Engineer: The target is the YcgL domain-containing protein GH975_05280 from Gammaproteobacteria, and the binder is a 94-residue minibinder. Here are the two sequences.
Target: MKHLIQVFKSANKDEMYLYVEKSDGLKRVPDALMERFGKATSVMLLPLTDQRKLARADATEVLKQIDAQGFYLQMPPAKDDVMDETAKLYEEYCSKFDQDPELGGQSA
Starting binder: SISFRVRRLSPDRVEVEARDADGRVALTVRAEREGDSYLIDMEFTGYRRLSREARARVLRRLSVRLARRLLKRRGGPPFSRKDFMQLMVNVLAQ

Predicted starting complex, target first:
């Protein structure tokens, strides 16, 4: 089945995101959670199928929770929870983001 | 040796292709601006052929190129490069 997932960023907490079915939007998110989440800014729309795996091998869980409760809340990683490539990759890219390396690796 | 091609399809649409060493397309990502957010559509035509290390490299480099084209536009989005990169890692790393 095809899903269109909308991803929102939290105004109150860095690296906290809500994933919802686009057609539902934030309607199924509890009010108490929305108060803690703060102003939600839409960042992405992701067309997904139930066969499509998302990043971090947790795609099935994301879709399962959206189906069951209408949202998936991604919490920011704690250092203890994330000694994997994800946190390292995104920090490396963010620190080098405004420098496009024109050296070799782009067309090699 | 993975290579990338960036194409601007319209003022609001950017495409990045990642190709394997044989020149075959492994991943194409298209981003289209939709208000203050982006519709991200992905085609994984040869992604399985890539090693785990090559997949990580594709993720990293494709995401940077896409973000660079999308976030440097005048009147850019109300979210940071860090947020965009984090979400691309969540979406593409497999």
């Amino acid at each position: 089945m095809k899903h269109l997932i909308q991803v929102f960023k939290s105004a109150n907490k860095d690296e906290m995101y809500l994933y919802v079915e686009k057609s539902d939007g934030l309607k199924r998110v509890p009010d108490a959670l929305m108060e803690r989440f703060g102003k939600a800014t839409s960042v992405m729309l992701l067309p997904l199928t139930d066969q499509r795996k998302l990043a971090r091998a947790d795609a099935t869980e994301v879709l399962k929770q959206i189906d069951a409760q209408g949202f998936y809340l991604q919490m920011p990683p704690a250092k203890d929870d994330v000694m994997d490539e994800t946190a390292k990759l995104y920090e490396e890219y963010c620190s080098k983001f405004d420098q496009d390396p024109e050296l070799g690796g782009q067309s090699a | 040796s993975i290579s990338f091609r960036v194409r601007r399809l319209s003022p609001d649409r950017v495409e990045v292709e990642a190709r394997d060493a044989d020149g075959r397309v492994a991943l194409t990502v298209r981003a289209e601006r939709e208000g203050d957010s982006y519709l991200i559509d992905m085609e994984f035509t040869g992604y399985r052929r890539l090693s785990r290390e090559a997949r990580a490299r594709v993720l990293r480099r494709l995401s940077v190129r896409l973000a660079r084209r999308l976030l440097k536009r005048r009147g850019g989005p109300p979210f940071s490069r860090k947020d965009f990169m984090q979400l691309m890692v969540n979406v593409l790393a497999q």
Where does the binder sit?

Analyst: Its fourth strand lies along the target's Ser42–Pro47 strand, with backbone hydrogen bonds to Val43 and Leu45. Its second helix crosses a neighbouring surface that includes the target's Val7, Lys9, Tyr17 and Met44, and its first helix leans on the target's Tyr93 and Phe97. All structures and outcomes here are model predictions, so real binding may behave differently in an experiment.

Engineer: The first design combines Arg61→Leu on helix 1 with Lys82→Glu and Phe84→Tyr on helix 2. What happens?

Analyst: It is strongly disfavored by the calculation, so the parent sequence stays. In the parent, binder Lys82 packs against the target's Tyr90 and Cys94, Phe84 covers Met44, and Arg61 has no steady partner. The new design has no reliably predicted placement on the target. Tyr84 would bring a polar hydroxyl towards greasy Met44, which may hurt, but the three substitutions can't be separated.

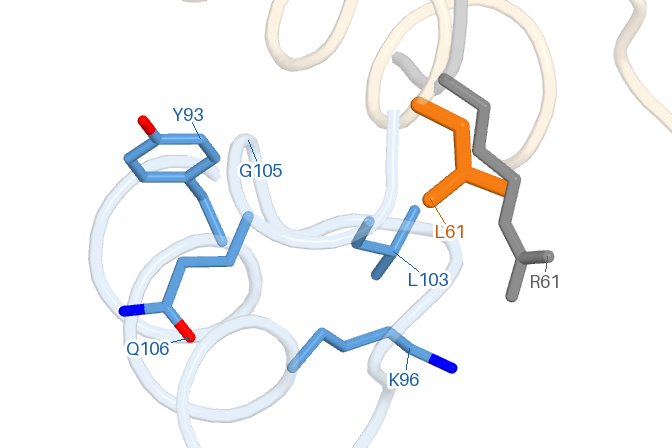
Close-up of Arg61→Leu, old side chain gray and new one orange, with the target's Tyr93, Lys96, Leu103, Gly105 and Gln106 in blue. Here and below, any dashes link polar atoms that lie close in one sampled model; the discussion ignores those that don't recur across predictions.

Engineer: Next come Arg68→Asp on helix 1 and Asp83→Arg on helix 2. How does that pair fare?

Analyst: Predicted affinity decreases, and the parent sequence is kept. Binder Asp83 starts with a salt bridge to the target's Lys9 and a hydrogen bond to Tyr17, while Arg68 only grazes Phe97 and Asp100. With both changed, the model can't settle on a docked arrangement. Arg83 would probably repel Lys9, like charge against like, though Arg68→Asp may contribute too.

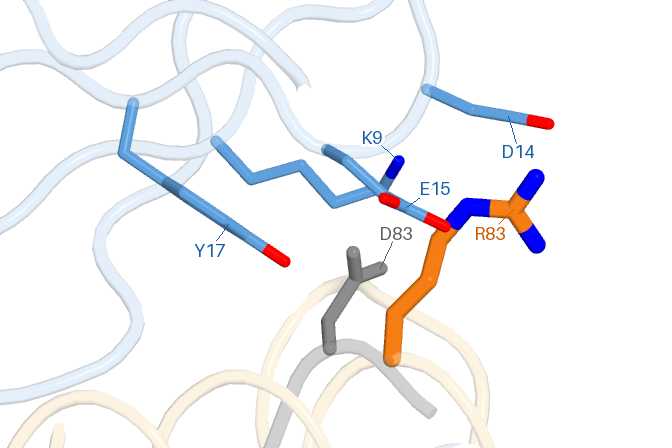
Close-up of Asp83→Arg, laid onto the earlier design's pose, with the target's Lys9, Asp14, Glu15 and Tyr17.

Engineer: What about a single substitution on strand 4, Leu39→Arg?

Analyst: The modelled interface deteriorates, and the parent stands. Binder Leu39 packs against the target's Leu45 and Pro47, and with Arg39 the predicted complex loses its definition. A charged side chain is likely a poor match for that nonpolar pair.

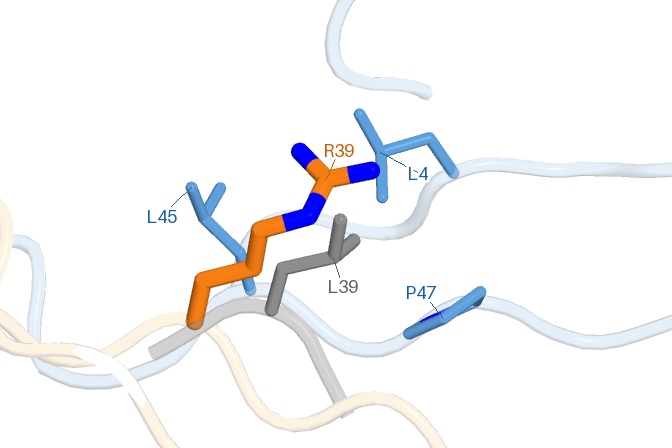
Close-up of Leu39→Arg with the target's Leu4, Leu45 and Pro47.

Engineer: The next design has three: Phe44→Val on strand 4, Leu59→Phe on helix 1 and Asp83→His on helix 2.

Analyst: The modelled interaction gets weaker, so nothing is carried forward. Binder Phe44 has no steady partner beforehand and Leu59 merely brushes the target's Leu89, whereas Asp83 holds Lys9 and Tyr17. No dependable pose emerges afterwards. Histidine lacks aspartate's negative charge, so losing the Lys9 salt bridge is a plausible cause, but not an isolated one.

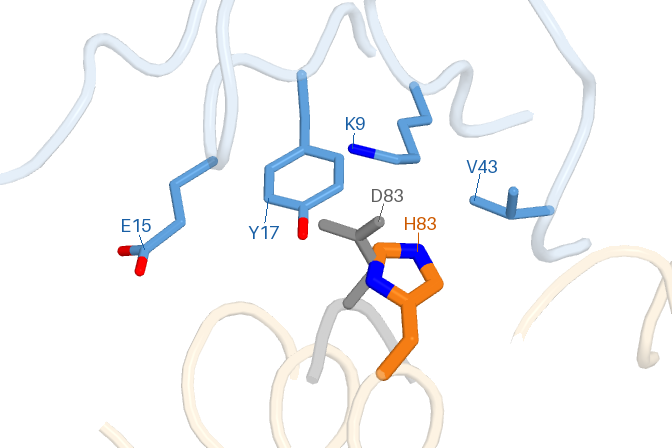
Close-up of Asp83→His with the target's Lys9, Glu15, Tyr17 and Val43.

Engineer: And Phe44→Lys by itself?

Analyst: It is disfavored by a wide margin, and the parent remains. The contacts don't explain why: binder Phe44 touches nothing steadily, and the Lys44 design has no trustworthy pose to inspect. Extra positive charge near the target's Arg52 and Lys53 might be unwelcome.

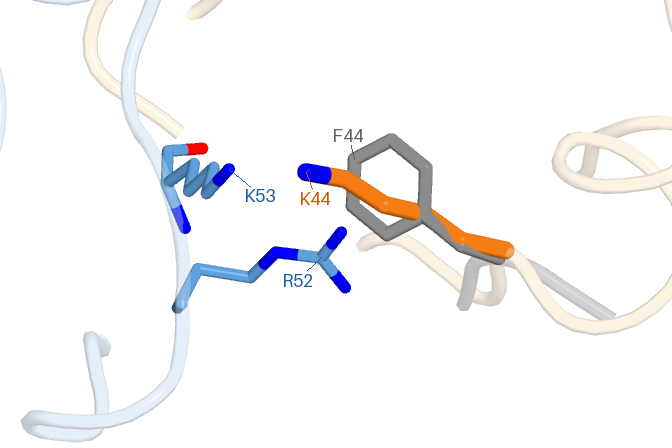
Close-up of Phe44→Lys, laid onto the earlier design's pose, with the target's Arg52 and Lys53.

Engineer: Now Thr45→Arg in the loop after strand 4, together with Arg61→Gln and Val64→Ala on helix 1.

Analyst: Predicted affinity increases, and this design becomes the parent sequence. The contacts don't show why. Binder Val64 gives up its packing on the target's Tyr93 when it becomes Ala64, while positions 45 and 61 lack steady partners before and after. The gain belongs to the trio, not to any one member.

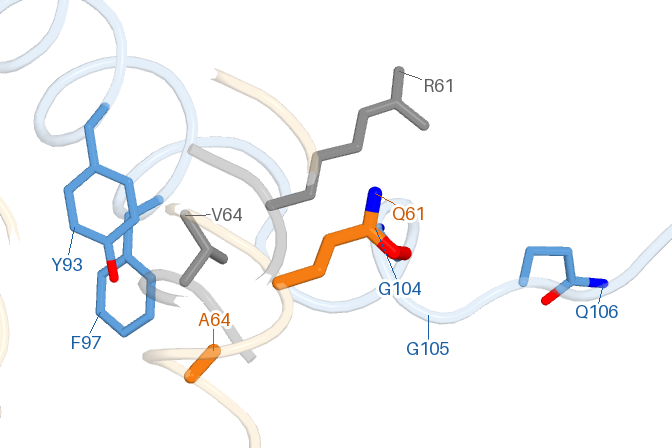
Close-up of Val64→Ala and Arg61→Gln with the target's Tyr93, Phe97, Gly104, Gly105 and Gln106.

Engineer: From that parent, Leu39→Phe on strand 4 is paired with Ala93→Thr near the end of helix 2. Does it help?

Analyst: No, the pair is disfavored by the calculation and is dropped. Binder Phe39 still packs on the target's Pro47 but exchanges Leu45 for Leu4, and position 93 makes only glancing contact either way. The pose shifts: Lys82 gains a salt bridge with the target's Glu15, while Leu87 loses Val43 and Phe79 loses Thr41. The bulkier ring may fit this patch less well than leucine.

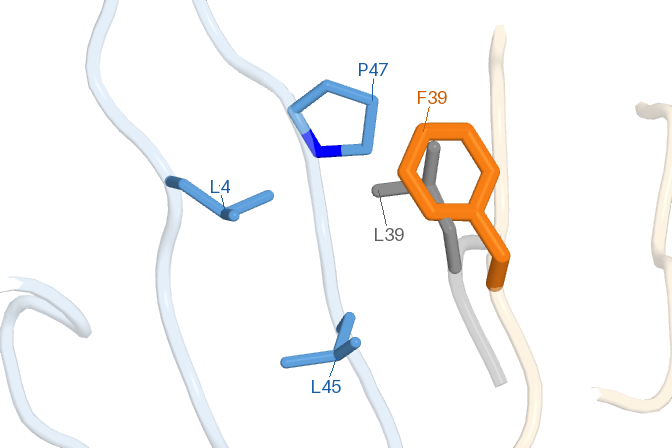
Close-up of Leu39→Phe with the target's Leu4, Leu45 and Pro47.

Engineer: Try Met42→Ile on strand 4 with Ala56→Phe on helix 1.

Analyst: The modelled interface deteriorates, leaving the parent unchanged. Binder Ile42, like Met42, only skims the target's Leu46 and Arg52. Phe56 does gain packing on Leu89 and Tyr90, but binder Ser37 loses its hydrogen bond to Ser42 and Phe79 loses Thr41. Added aromatic bulk at the edge apparently doesn't repay those losses.

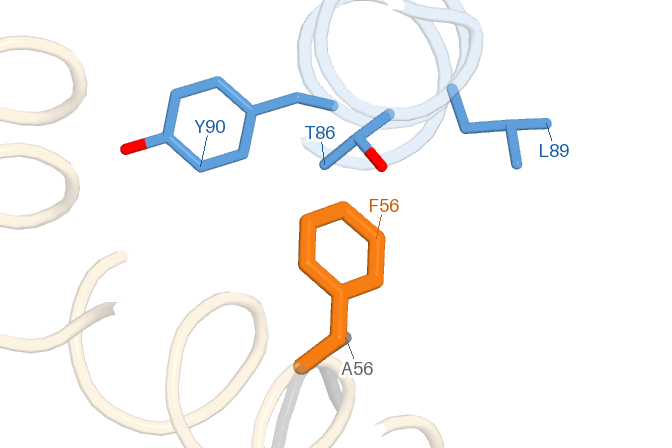
Close-up of Ala56→Phe, the old binder laid onto the new pose, with the target's Thr86, Leu89 and Tyr90.

Engineer: What do Phe79→Trp, in the loop before helix 2, and Gln86→Ile, on that helix, do together?

Analyst: Predicted affinity decreases, and the parent is retained. Binder Trp79 keeps the target's Val43 but trades Thr41 for Lys9. Position 86 moves from Tyr90 to Glu15 as the pose shifts, and Leu87 loses Val43. Nonpolar Ile86 is an awkward neighbour for charged Glu15, which may explain part of the drop.

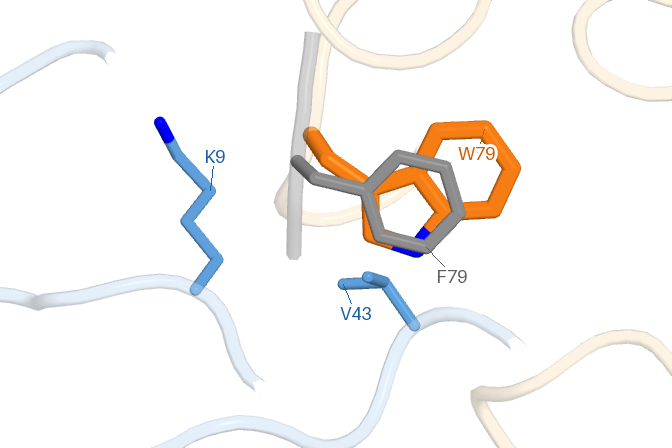
Close-up of Phe79→Trp, the old binder laid onto the new pose, with the target's Lys9 and Val43.

Engineer: Then a lone change in the middle of helix 2, Leu87→Val.

Analyst: The modelled interaction gets stronger, and Val87 is carried into the new parent sequence. Binder Leu87 packs on the target's Val7, Tyr17, Val43 and Met44; Val87 keeps all but Val43 and adds Tyr19. The pose shifts, and Lys82 now forms salt bridges with Asp14 and Glu15, although Phe79 loses Thr41 and Met88 loses Met44. Perhaps the smaller side chain lets the helix settle better.

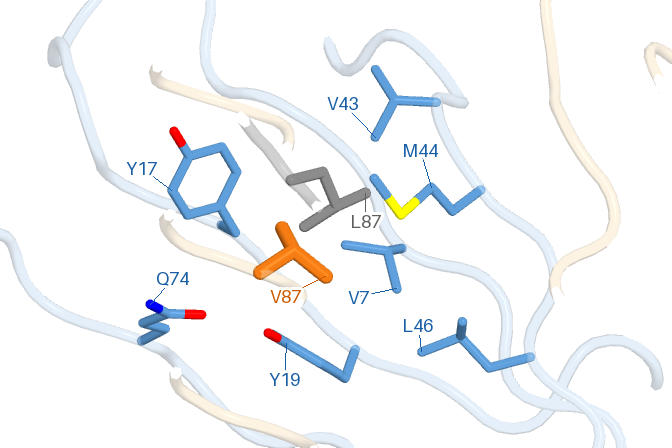
Close-up of Leu87→Val with the target's Val7, Tyr17, Tyr19, Val43, Met44, Leu46 and Gln74.

Engineer: Asp83 comes up again, as Asp83→Glu, alongside Arg65→Ile on helix 1. Both are acids, so is the exchange tolerated?

Analyst: The pair is heavily disfavored, and the parent stays. Binder Glu83 still packs on the target's Lys9 but loses the salt bridge and the Tyr17 hydrogen bond. The shifted pose also costs Lys82 its contacts with Asp14 and Glu15. Since the charge is unchanged, glutamate's extra length may be the problem, though Arg65→Ile, at a position without steady contacts, can't be excluded.

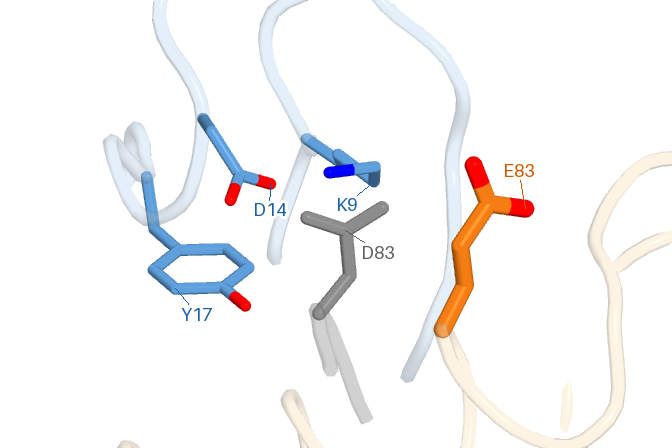
Close-up of Asp83→Glu with the target's Lys9, Asp14 and Tyr17.

Engineer: Phe44→Val also returns, this time with Val89→Leu on helix 2.

Analyst: This time the modelled interface improves, and both substitutions enter the parent sequence. Binder Phe44 packs on the target's Asp58; Val44 instead forms a backbone–backbone hydrogen bond with Ala55 and packs on Ala57. Arg45 now packs on Ala55 as well. A smaller nonpolar residue plausibly suits this alanine-lined stretch, but Leu89, which has no steady contact, shares any credit.

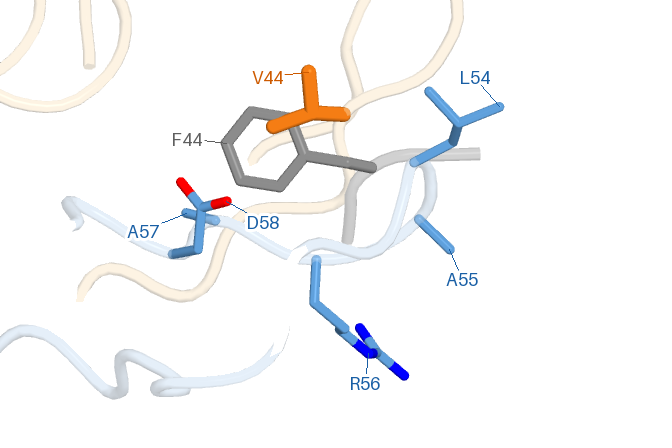
Close-up of Phe44→Val with the target's Leu54, Ala55, Arg56, Ala57 and Asp58.

Engineer: With that parent, what does Met42→Gln do?

Analyst: Predicted affinity decreases sharply, so Met42 is kept. It packs on the target's Ala57, whereas Gln42 finds no steady partner. The pose shifts, and binder Val44 and Arg45 lose their contacts with Ala55 and Ala57. Glutamine's polar end is probably a poor substitute for methionine beside alanine.

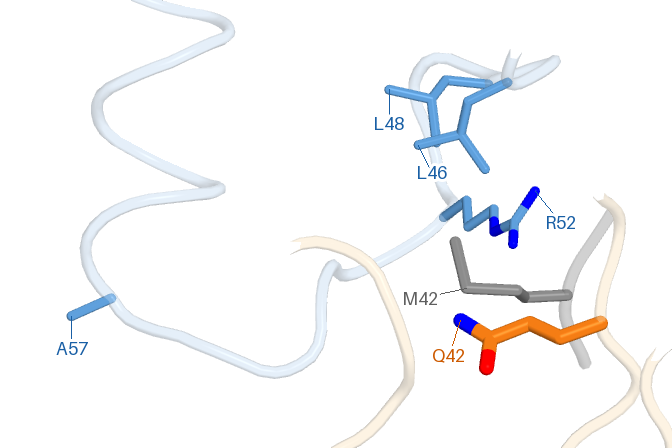
Close-up of Met42→Gln with the target's Leu46, Leu48, Arg52 and Ala57.

Engineer: And Val91→Asn, towards the end of helix 2?

Analyst: The calculation disfavors it strongly, and the parent holds. Binder Val91 packs on the target's Tyr19 and Ala59; Asn91 has only a hydrogen bond to Tyr19. Elsewhere, Arg48 loses its salt bridge with Asp58 and Val87 loses Val7. One new polar contact seemingly can't replace the nonpolar packing.

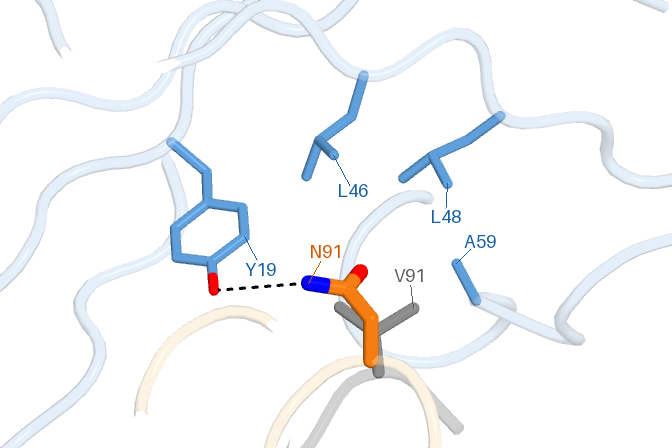
Close-up of Val91→Asn, the old binder laid onto the new pose, with the target's Tyr19, Leu46, Leu48 and Ala59.

Engineer: Next, Gln86→Arg on helix 2 with Gln94→Asn at the chain's end.

Analyst: Predicted affinity stays about the same, and the pair isn't carried forward. Binder Arg86 keeps its neighbours, the target's Glu15, Tyr17 and Pro77, and adds a salt bridge with Glu15. Asn94, however, loses the side-chain hydrogen bonds Gln94 makes to the backbone of Thr60, Glu61 and Val62. Gain and loss may offset each other, with the shorter side chain reaching less.

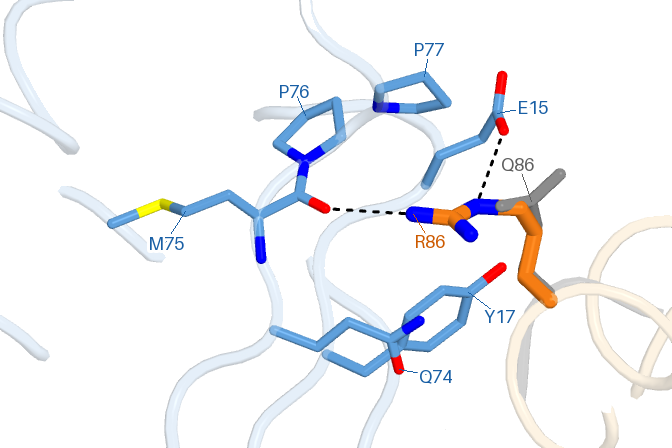
Close-up of Gln86→Arg with the target's Glu15, Tyr17, Gln74, Met75, Pro76 and Pro77.

Engineer: And Tyr38→Ala on strand 4?

Analyst: The calculation sees essentially no change, and Tyr38 remains. The backbone–backbone hydrogen bond with the target's Leu45 survives, as it doesn't need the tyrosine ring. Binder Ser37 gains a hydrogen bond to the backbone of Val43, while Arg45 loses Ala55 and Met88 loses Met44.

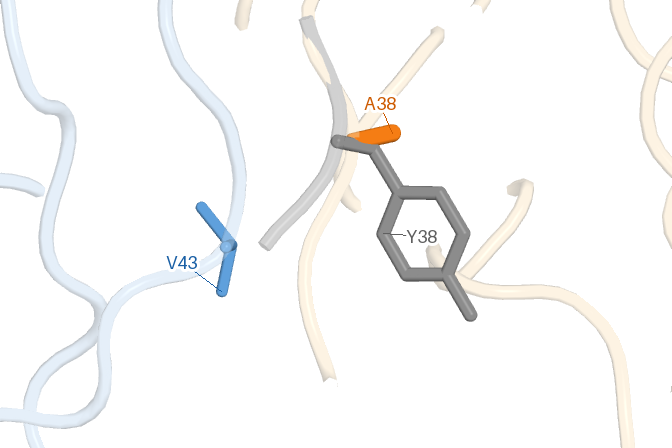
Close-up of Tyr38→Ala with the target's Val43.

Engineer: Which design is the overall best?

Analyst: The one that gained Phe44→Val and Val89→Leu, which also carries Thr45→Arg, Arg61→Gln, Val64→Ala and Leu87→Val. Its predicted affinity is far higher than the starting design's.
Best design: SISFRVRRLSPDRVEVEARDADGRVALTVRAEREGDSYLIDMEVRGYRRLSREARARVLRQLSARLARRLLKRRGGPPFSRKDFMQVMLNVLAQ

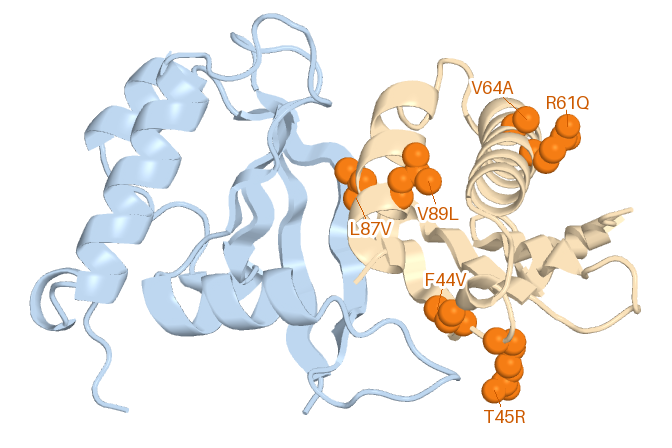
The whole final complex, target pale blue and binder pale orange, with the side chains that differ from the start as orange spheres.

Engineer: So what does this target want from a binder?

Analyst: The predictions favor a strand paired with the target's Leu45 and a helix beside it. On the strand, position 39 favors leucine against Leu45 and Pro47: arginine alone does worse, as does phenylalanine in a pair. Position 42 favors methionine over polar glutamine. Position 44 should avoid lysine; valine looks suitable, but it falls short in one combination and succeeds in another. Position 38 tolerates alanine, since its backbone makes the contact.

On the helix, position 87 favors compact valine among Val7, Tyr17, Tyr19 and Met44, and position 91 favors valine over asparagine. Position 83 appears to need aspartate for Lys9 and Tyr17; arginine, histidine and glutamate all do worse, though always with companions. Lysine at 82 suits acidic Asp14 and Glu15, and its swap to glutamate fails only within a trio. Position 86 accepts glutamine or, in a neutral pair, arginine; isoleucine appears only in a weaker pair. Glutamine at 94 reaches the backbone of Thr60 to Val62, a contact worth keeping. Above all, avoid putting charged or polar groups into the nonpolar patches, or positive charge against Lys9.